Client: A phenylalanine on one of the target's strands stands out, with both binder helices gathered around it. The target is a Bacillota RNA 2',3'-cyclic phosphodiesterase, and the binder is a 63-residue minibinder.

Target: MDTVRCFVAVFLHPSLHREIAAIQKRLSHSGADVKWVEPCNLHFTLQFLGDVEAMRIPGIADALRECVADSCGFELELDSVGAFPHLNNPRVLWVDVGTGRERLVSLMSTVGEAMKMEGFARDKKGLSPHLTIGRVRSPRNLKALLEKLNSGMDITGKMEVTKIQFTASELTPRGPVYSPIDVIPLHLPSEI

Starting binder: SDQERVAALNRKYDAAYAEYKRLKAKRDGADEEIERLIDEYQVLLGYLDEEYDKLAMIVLAQQ

Backbone model:
């Protein structure tokens, strides 16, 4: 069966690419072995779908459009740099959401319920949005990275969340290639 | 447990990355099989990166 690896996301607005690049550059001065996420790939995942039969794609796109038809756009603000699993043993470097976090979590829940109805498993526990900006490959110079992480970083940046993207992912030797399957607008606030 | 899941993922990733780096170091005469293996490990690392993101989404929500 022909399958497409898919996920649903809010991609980072291009106006914030410089802010993230500045954070990545500052952290890169540690000399740590980190693969930095390219600007065009920066996103908040709303739902992982895994390998999806190509014939199901139109129906999934319809379900996504329907589930967010009454979901309003909102503003979100970047907050702080975090690490998974811990600041003391980082594998994923990520940026958190401040203002707008609950609205983003609500959107994740809306999408997740629609995808559950389409047969995709979801964790019944809560879900945390995060913006992955880098991936630690090895312990090289990790101490220097931790020092920069713990020194604190002022992150400023706001964006409007106006759409979600149903996205195809191809994992290649040169890294992931993301292609939009469908770009689905959110409803504008009543003052539009 | 989530700690055990992270530890298992770390072991898989570290083994894959070590082999990827070993193959890259041998790439001075470009054996076709070595290049194919490098590509395969790079793709594998991409899948493991995605597993980290999935696990982070779940685990960070429990804090």
């Amino acid at each position: 069966m022909d399958t497409v690896r898919c996920f649903v996301a809010v991609f980072l607005h291009p106006s914030l690419h410089r802010e993230i690049a500045a954070i990545q550059k500052r952290l890169s001065h540690s000399g740590a072995d980190v693969k930095w996420v390219e600007p065009c790939n920066l996103h908040f995942t709303l739902q992982f779908l895994g390998d999806v039969e190509a014939m199901r794609i139109p129906g999934i796109a319809d379900a996504l459009r329907e589930c967010v038809a009454d979901s309003c756009g909102f503003e979100l603000e970047l907050d702080s740099v975090g690490a998974f699993p811990h600041l003391n043993n980082p594998r994923v470097l990520w940026v958190d959401v401040g203002t707008g976090r609950e609205r983003l979590v609500s959107l994740m829940s809306t999408v997740g319920e629609a995808m559950k109805m389409e047969g995709f498993a979801r964790d019944k526990k809560g879900l945390s949005p995060h913006l992955t900006i880098g991936r630690v490959r090895s312990p090289r110079n990790l101490k220097a990275l931790l020092e920069k992480l713990n020194s604190g970083m002022d992150i400023t940046g706001k964006m409007e969340v106006t759409k979600i993207q149903f996205t195809a992912s191809e994992l290649t030797p040169r890294g992931p290639v993301y292609s939009p399957i469908d770009v689905i607008p959110l409803h504008l606030p009543s003052e539009i | 447990s989530d700690q055990e899941r992270v530890a298992a993922l770390n072991r898989k990733y570290d083994a894959a990355y070590a082999e990827y780096k070993r193959l890259k170091a041998k790439r001075d005469g470009a054996d076709e099989e070595i290049e194919r293996l490098i590509d395969e490990y790079q793709v594998l690392l991409g899948y493991l990166d995605e597993e980290y993101d999935k696990l982070a989404m779940i685990v960070l929500a429990q804090q």

Consultant: That is the target's Phe84, in a site also rich in arginines. Every structure and outcome here is a model's prediction, with no experimental test behind it.

Client: The opening round is p.Met57Gln. Met57 lies against the target's Thr45, Phe48, Met108 and Leu127.

Consultant: It is predicted to be tolerated, without displacing the starting design. Glutamine gives up Phe48 and Met108 but hydrogen-bonds to Thr45's backbone, perhaps an even trade. The main-chain bond to the target's Ser128 survives.

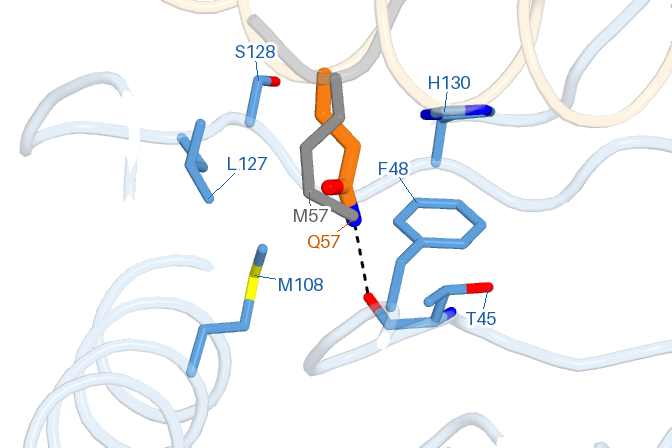
Position 57 in p.Met57Gln, old side chain gray and new orange, with target residues including Thr45, Phe48 and Leu127 in blue. In every panel, a dashed line is a polar contact in that particular model; only those that persist from model to model count as bonds in the text.

Client: What about p.Lys21Arg? Lys21, on the first helix, has no steady target contact.

Consultant: That is computed to be favorable and becomes the working design. Arginine makes no steady contact either. The binder's Leu60 now meets the target's His130, but the contacts offer no clear explanation.

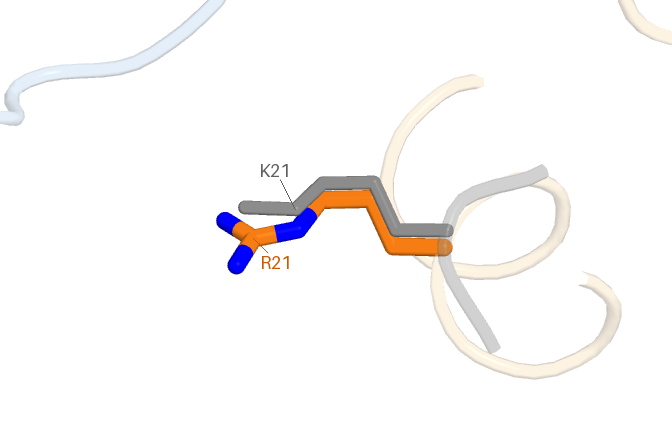
The p.Lys21Arg substitution, with no target residue near enough to draw.

Client: And p.Gly46Ile/p.Ile58Phe? Gly46 grazes the target's Leu171, and Ile58 rests on its Asp123.

Consultant: The pair is expected to hurt and is dropped. Ile46 packs against the target's Leu171, Gly175 and Pro176, and Phe58 adds its Leu127, while the binder's Leu60 loses His130. Extra bulk may shift the helix, though neither substitution can be singled out.

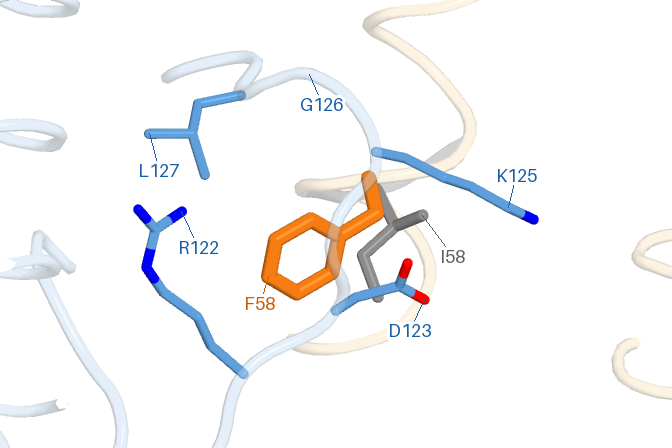
The p.Ile58Phe substitution near the target's Asp123 and Leu127.

Client: How does p.Asp39Lys fare? Asp39 touches the target's Pro173.

Consultant: It is predicted to be advantageous, so Lys39 joins Arg21 in the working design. Lysine touches the same proline and forms no salt bridge with the target, leaving the gain unexplained.

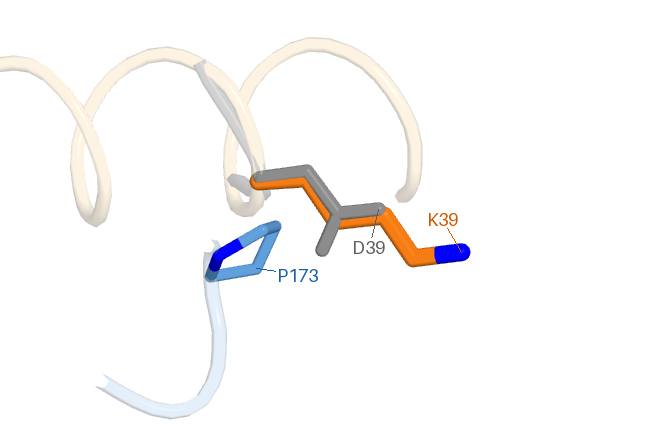
The p.Asp39Lys substitution beside the target's Pro173.

Client: Gln42 also leans on the target's Pro173. What does p.Gln42Lys do?

Consultant: It is predicted to destabilize the complex severely, and Gln42 stays. Lysine adds a hydrogen bond to Pro173's backbone, but the binder's Asn10 stops packing on the target's Arg91. Repulsion between Lys39 and Lys42, a helical turn apart, may be responsible.

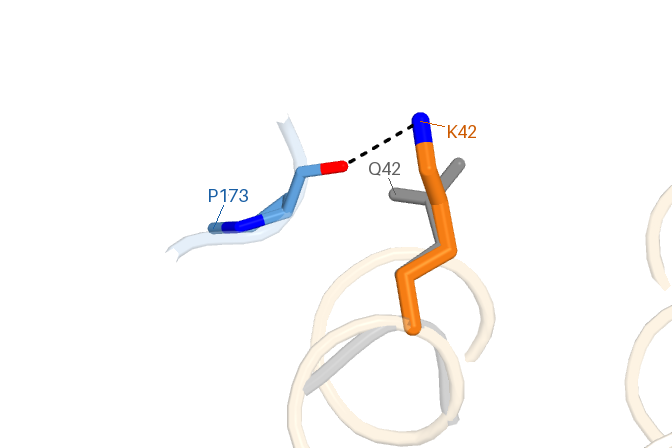
The p.Gln42Lys substitution beside the target's Pro173.

Client: Take p.Tyr13Phe/p.Lys39Asp. Tyr13 lies against the target's Arg137, and Lys39 against its Pro173.

Consultant: Together they are predicted to be helpful, and both carry forward. Both contacts persist, and the binder's Asp53 gains packing on the target's Phe48. With Asp39 restored, only Phe13 separates this from the earlier Arg21 design, which it also surpasses. Presumably the ring suits arginine's flat guanidinium group without needing a hydroxyl.

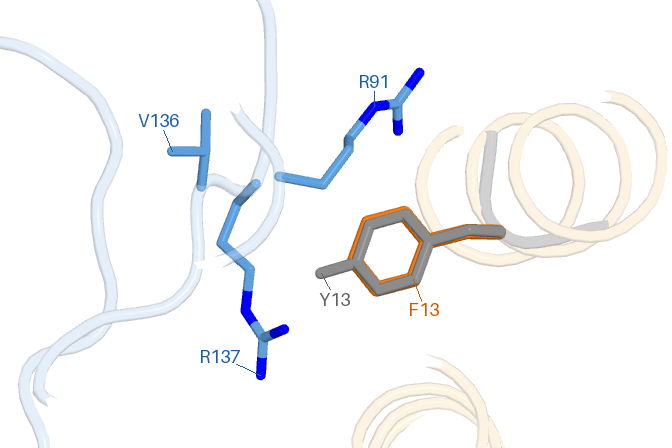
The p.Tyr13Phe substitution with the target's Arg91, Val136 and Arg137.

Client: What of p.Gln42Lys on this background, where Gln42 still touches the target's Pro173?

Consultant: Here it is predicted to be harmless, though it isn't adopted. Lysine simply packs on the proline. That fits the repulsion idea, since position 39 is acidic again, but position 13 differs too.

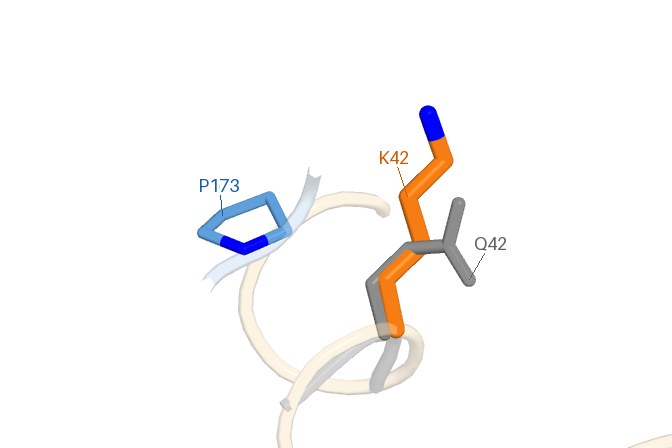
The p.Gln42Lys substitution and the target's Pro173.

Client: The next round is p.Leu60Gln. Leu60 sits against the target's Trp94 and His130.

Consultant: This is predicted to be highly damaging and is discarded. Glutamine keeps Trp94 but loses His130, and a new salt bridge from the binder's Arg5 to the target's Asp123 doesn't compensate. A polar amide probably suits this aromatic patch poorly.

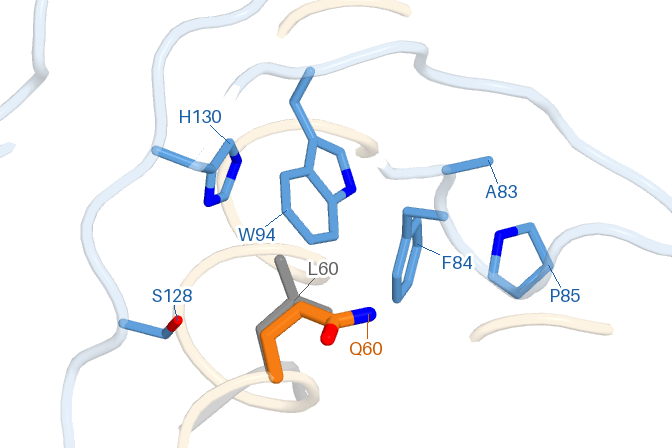
The p.Leu60Gln substitution among the target's Phe84, Trp94 and His130.

Client: Then p.Glu50Met/p.Ile58Leu? Glu50 forms a salt bridge with the target's Arg5 and touches its Phe48, while Ile58 meets its Asp123.

Consultant: They are computed to be strongly unfavorable, so neither is kept. Met50 merely packs on Arg5, Leu58 adds the target's Leu127, and the binder's Asp53 loses its hydrogen bond to the target's Thr132. The missing charge pair is a plausible cause, but both unfavorable double substitutions so far alter Ile58.

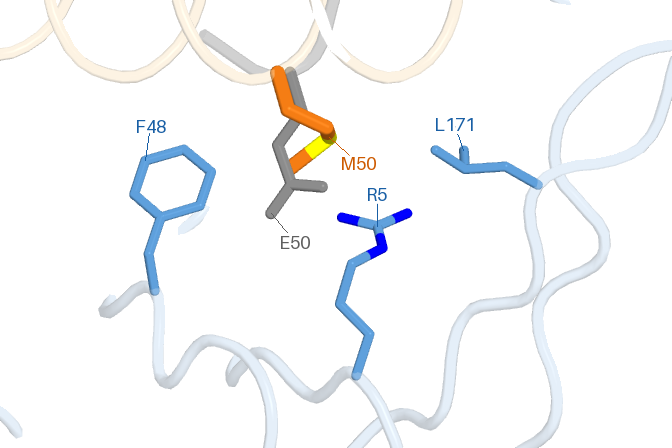
The p.Glu50Met substitution with the target's Arg5, Phe48 and Leu171.

Client: Consider p.Met57Phe. Met57 currently contacts the target's Thr45, Phe48, Leu127 and Ser128.

Consultant: It is predicted to be harmful, and methionine remains. The ring reaches the target's Met108 but loses Thr45 and the backbone bond to Ser128, while Asp53 again lets go of Thr132. Since glutamine was tolerated, this pocket seems to prefer a slender, flexible chain.

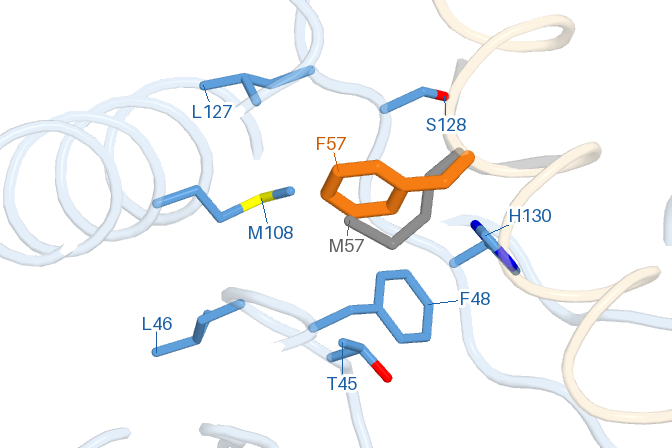
The p.Met57Phe substitution among the target's Thr45, Phe48, Met108 and Leu127.

Client: And p.Tyr52Gln? Tyr52 packs against the target's Phe84, Arg91 and Val92.

Consultant: Expect it to hurt badly, so Tyr52 stays. Glutamine only brushes those residues. The binder's Val6 also loses the target's Phe84 and Pro85, and Asn10 its packing on Arg91, suggesting that the ring helps seat both helices.

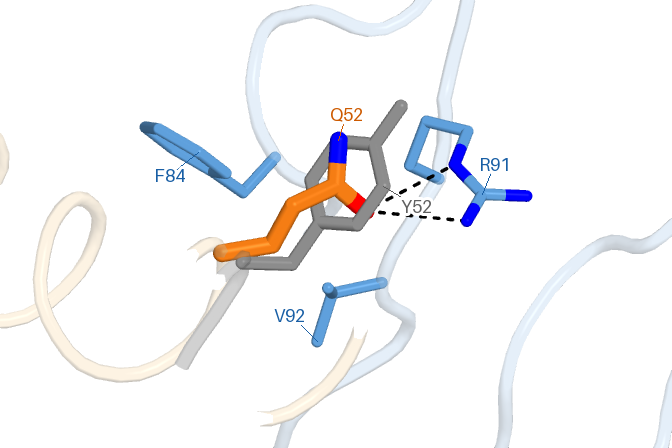
The p.Tyr52Gln substitution facing the target's Phe84, Arg91 and Val92.

Client: What happens with p.Phe13Leu, where Phe13 rests on the target's Arg137?

Consultant: The complex is predicted to be greatly destabilized, and Phe13 is retained. Leucine finds no steady contact, and the binder's Val6 and Asn10 lose the same packing as in the previous round. Hydrophobicity alone seems insufficient, as both tyrosine and phenylalanine offer the arginine a flat face.

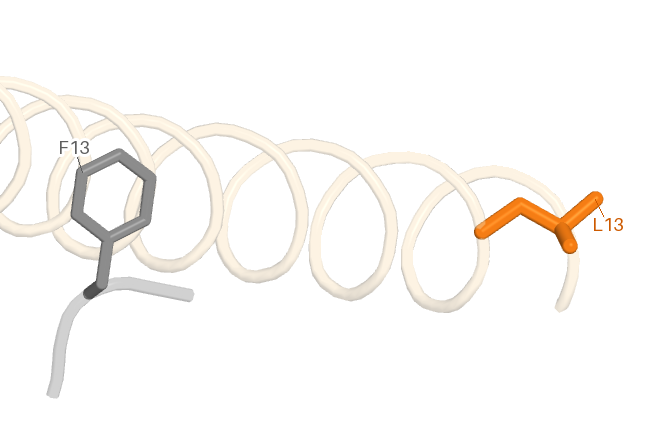
The p.Phe13Leu substitution, with the old binder laid onto the new pose and no target residue close enough to draw.

Client: How about p.Asp39Tyr, with Asp39 on the target's Pro173?

Consultant: It is computed to be neutral and isn't taken up. Tyrosine keeps the proline contact, while the binder's Val43 loses the target's Thr172 and Pro173. Position 39 appears permissive, having accepted acidic, basic and aromatic residues.

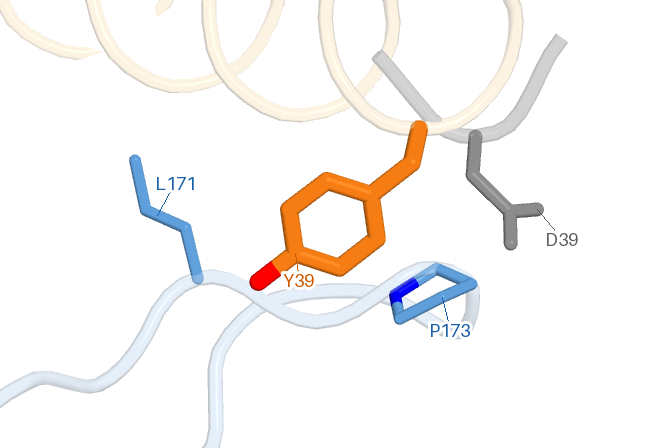
The p.Asp39Tyr substitution near the target's Leu171 and Pro173.

Client: And p.Ala61Asp? Ala61 nestles against the target's Gly126, Leu127 and Ser128.

Consultant: A strongly damaging effect is predicted, so alanine stays. Aspartate keeps those contacts and hydrogen-bonds to Leu127's backbone, but the binder's Met57 loses Leu127. Pressing a charge against this loop probably costs more than the bond repays.

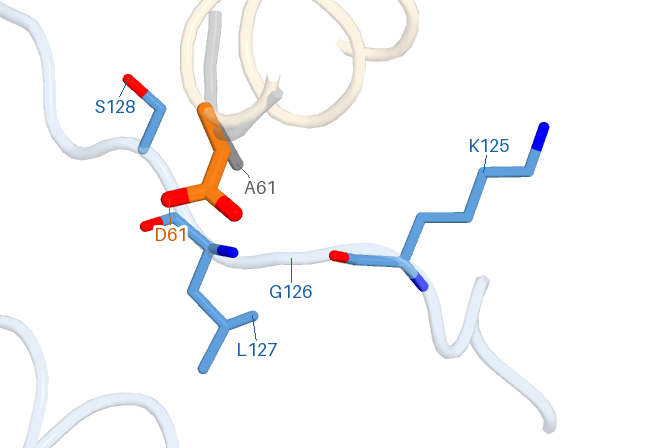
The p.Ala61Asp substitution against the target's Gly126, Leu127 and Ser128.

Client: What about p.Asn10Ala/p.Met57Gln? Asn10 hydrogen-bonds to the target's Arg91, and Met57 fills the pocket by its Thr45, Phe48 and Leu127.

Consultant: The combination is computed to be unfavorable and is set aside. Alanine hardly reaches Arg91, while Gln57 again bonds to Thr45's backbone and loses Phe48. Gln57 alone was tolerated, albeit on the starting background, so losing Asn10 is the likelier cause.

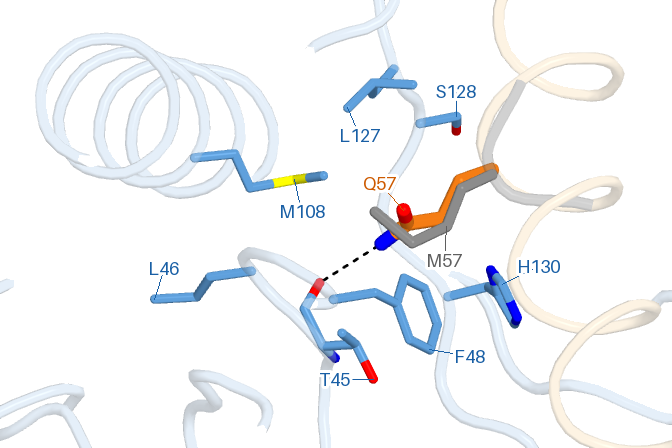
The p.Met57Gln substitution near the target's Thr45, Phe48, Leu127 and Ser128.

Client: And p.Val6Ile? Val6 touches the target's Phe84 and Pro85.

Consultant: It is predicted to be tolerated, with no clear gain, so valine remains. Isoleucine holds the same contacts, and its extra carbon apparently adds little.

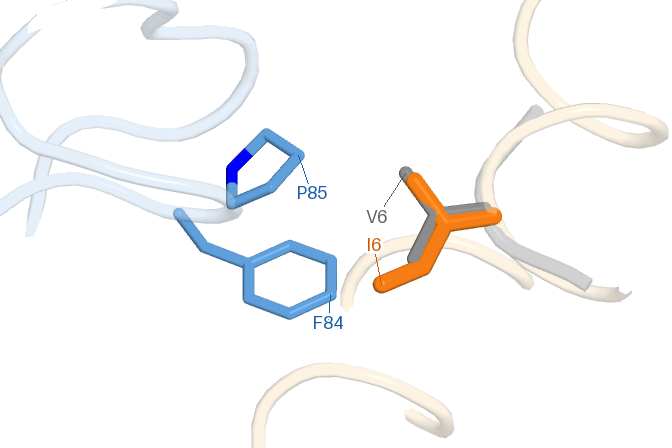
The p.Val6Ile substitution beside the target's Phe84 and Pro85.

Client: Which design comes out best overall?

Consultant: The one carrying p.Tyr13Phe/p.Lys21Arg, which is predicted to be far better than the start and has a confidently modelled interface.

Final binder: SDQERVAALNRKFDAAYAEYRRLKAKRDGADEEIERLIDEYQVLLGYLDEEYDKLAMIVLAQQ

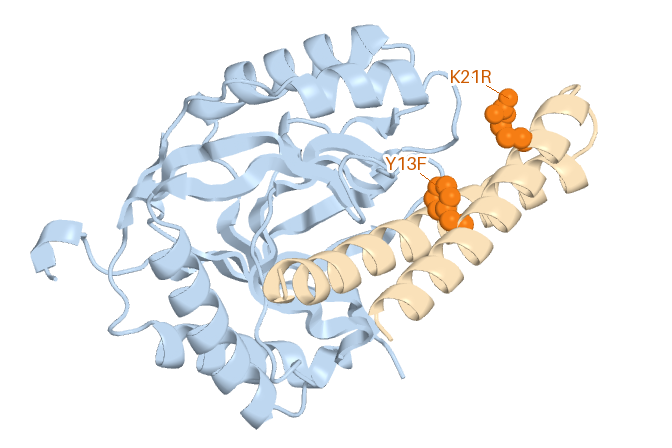
The whole final complex, target pale blue and binder pale orange, with side chains that differ from the start as orange spheres.

Client: So what does this target want from a binder?

Consultant: The predictions favor aromatic rings at binder positions 13 and 52, against the target's Arg137 and Phe84 respectively. They favor leucine at 60 by the target's Trp94 and His130, a slender chain at 57, alanine at 61 and a small branched hydrophobe at 6. Asn10 and Glu50, which meet the target's Arg91 and Arg5, look worth keeping, though each was changed only in a pair. The binder's Asp14, Asp49 and Asp53 also pair with target arginines but were never varied, and Arg21 is favored for unclear reasons.

The predictions argue against losing either ring, putting glutamine at 60 or aspartate at 61, crowding 57 with a ring, or placing lysines at both 39 and 42. Here an added contact or hydrogen bond often fails to improve the predicted complex when existing packing is lost.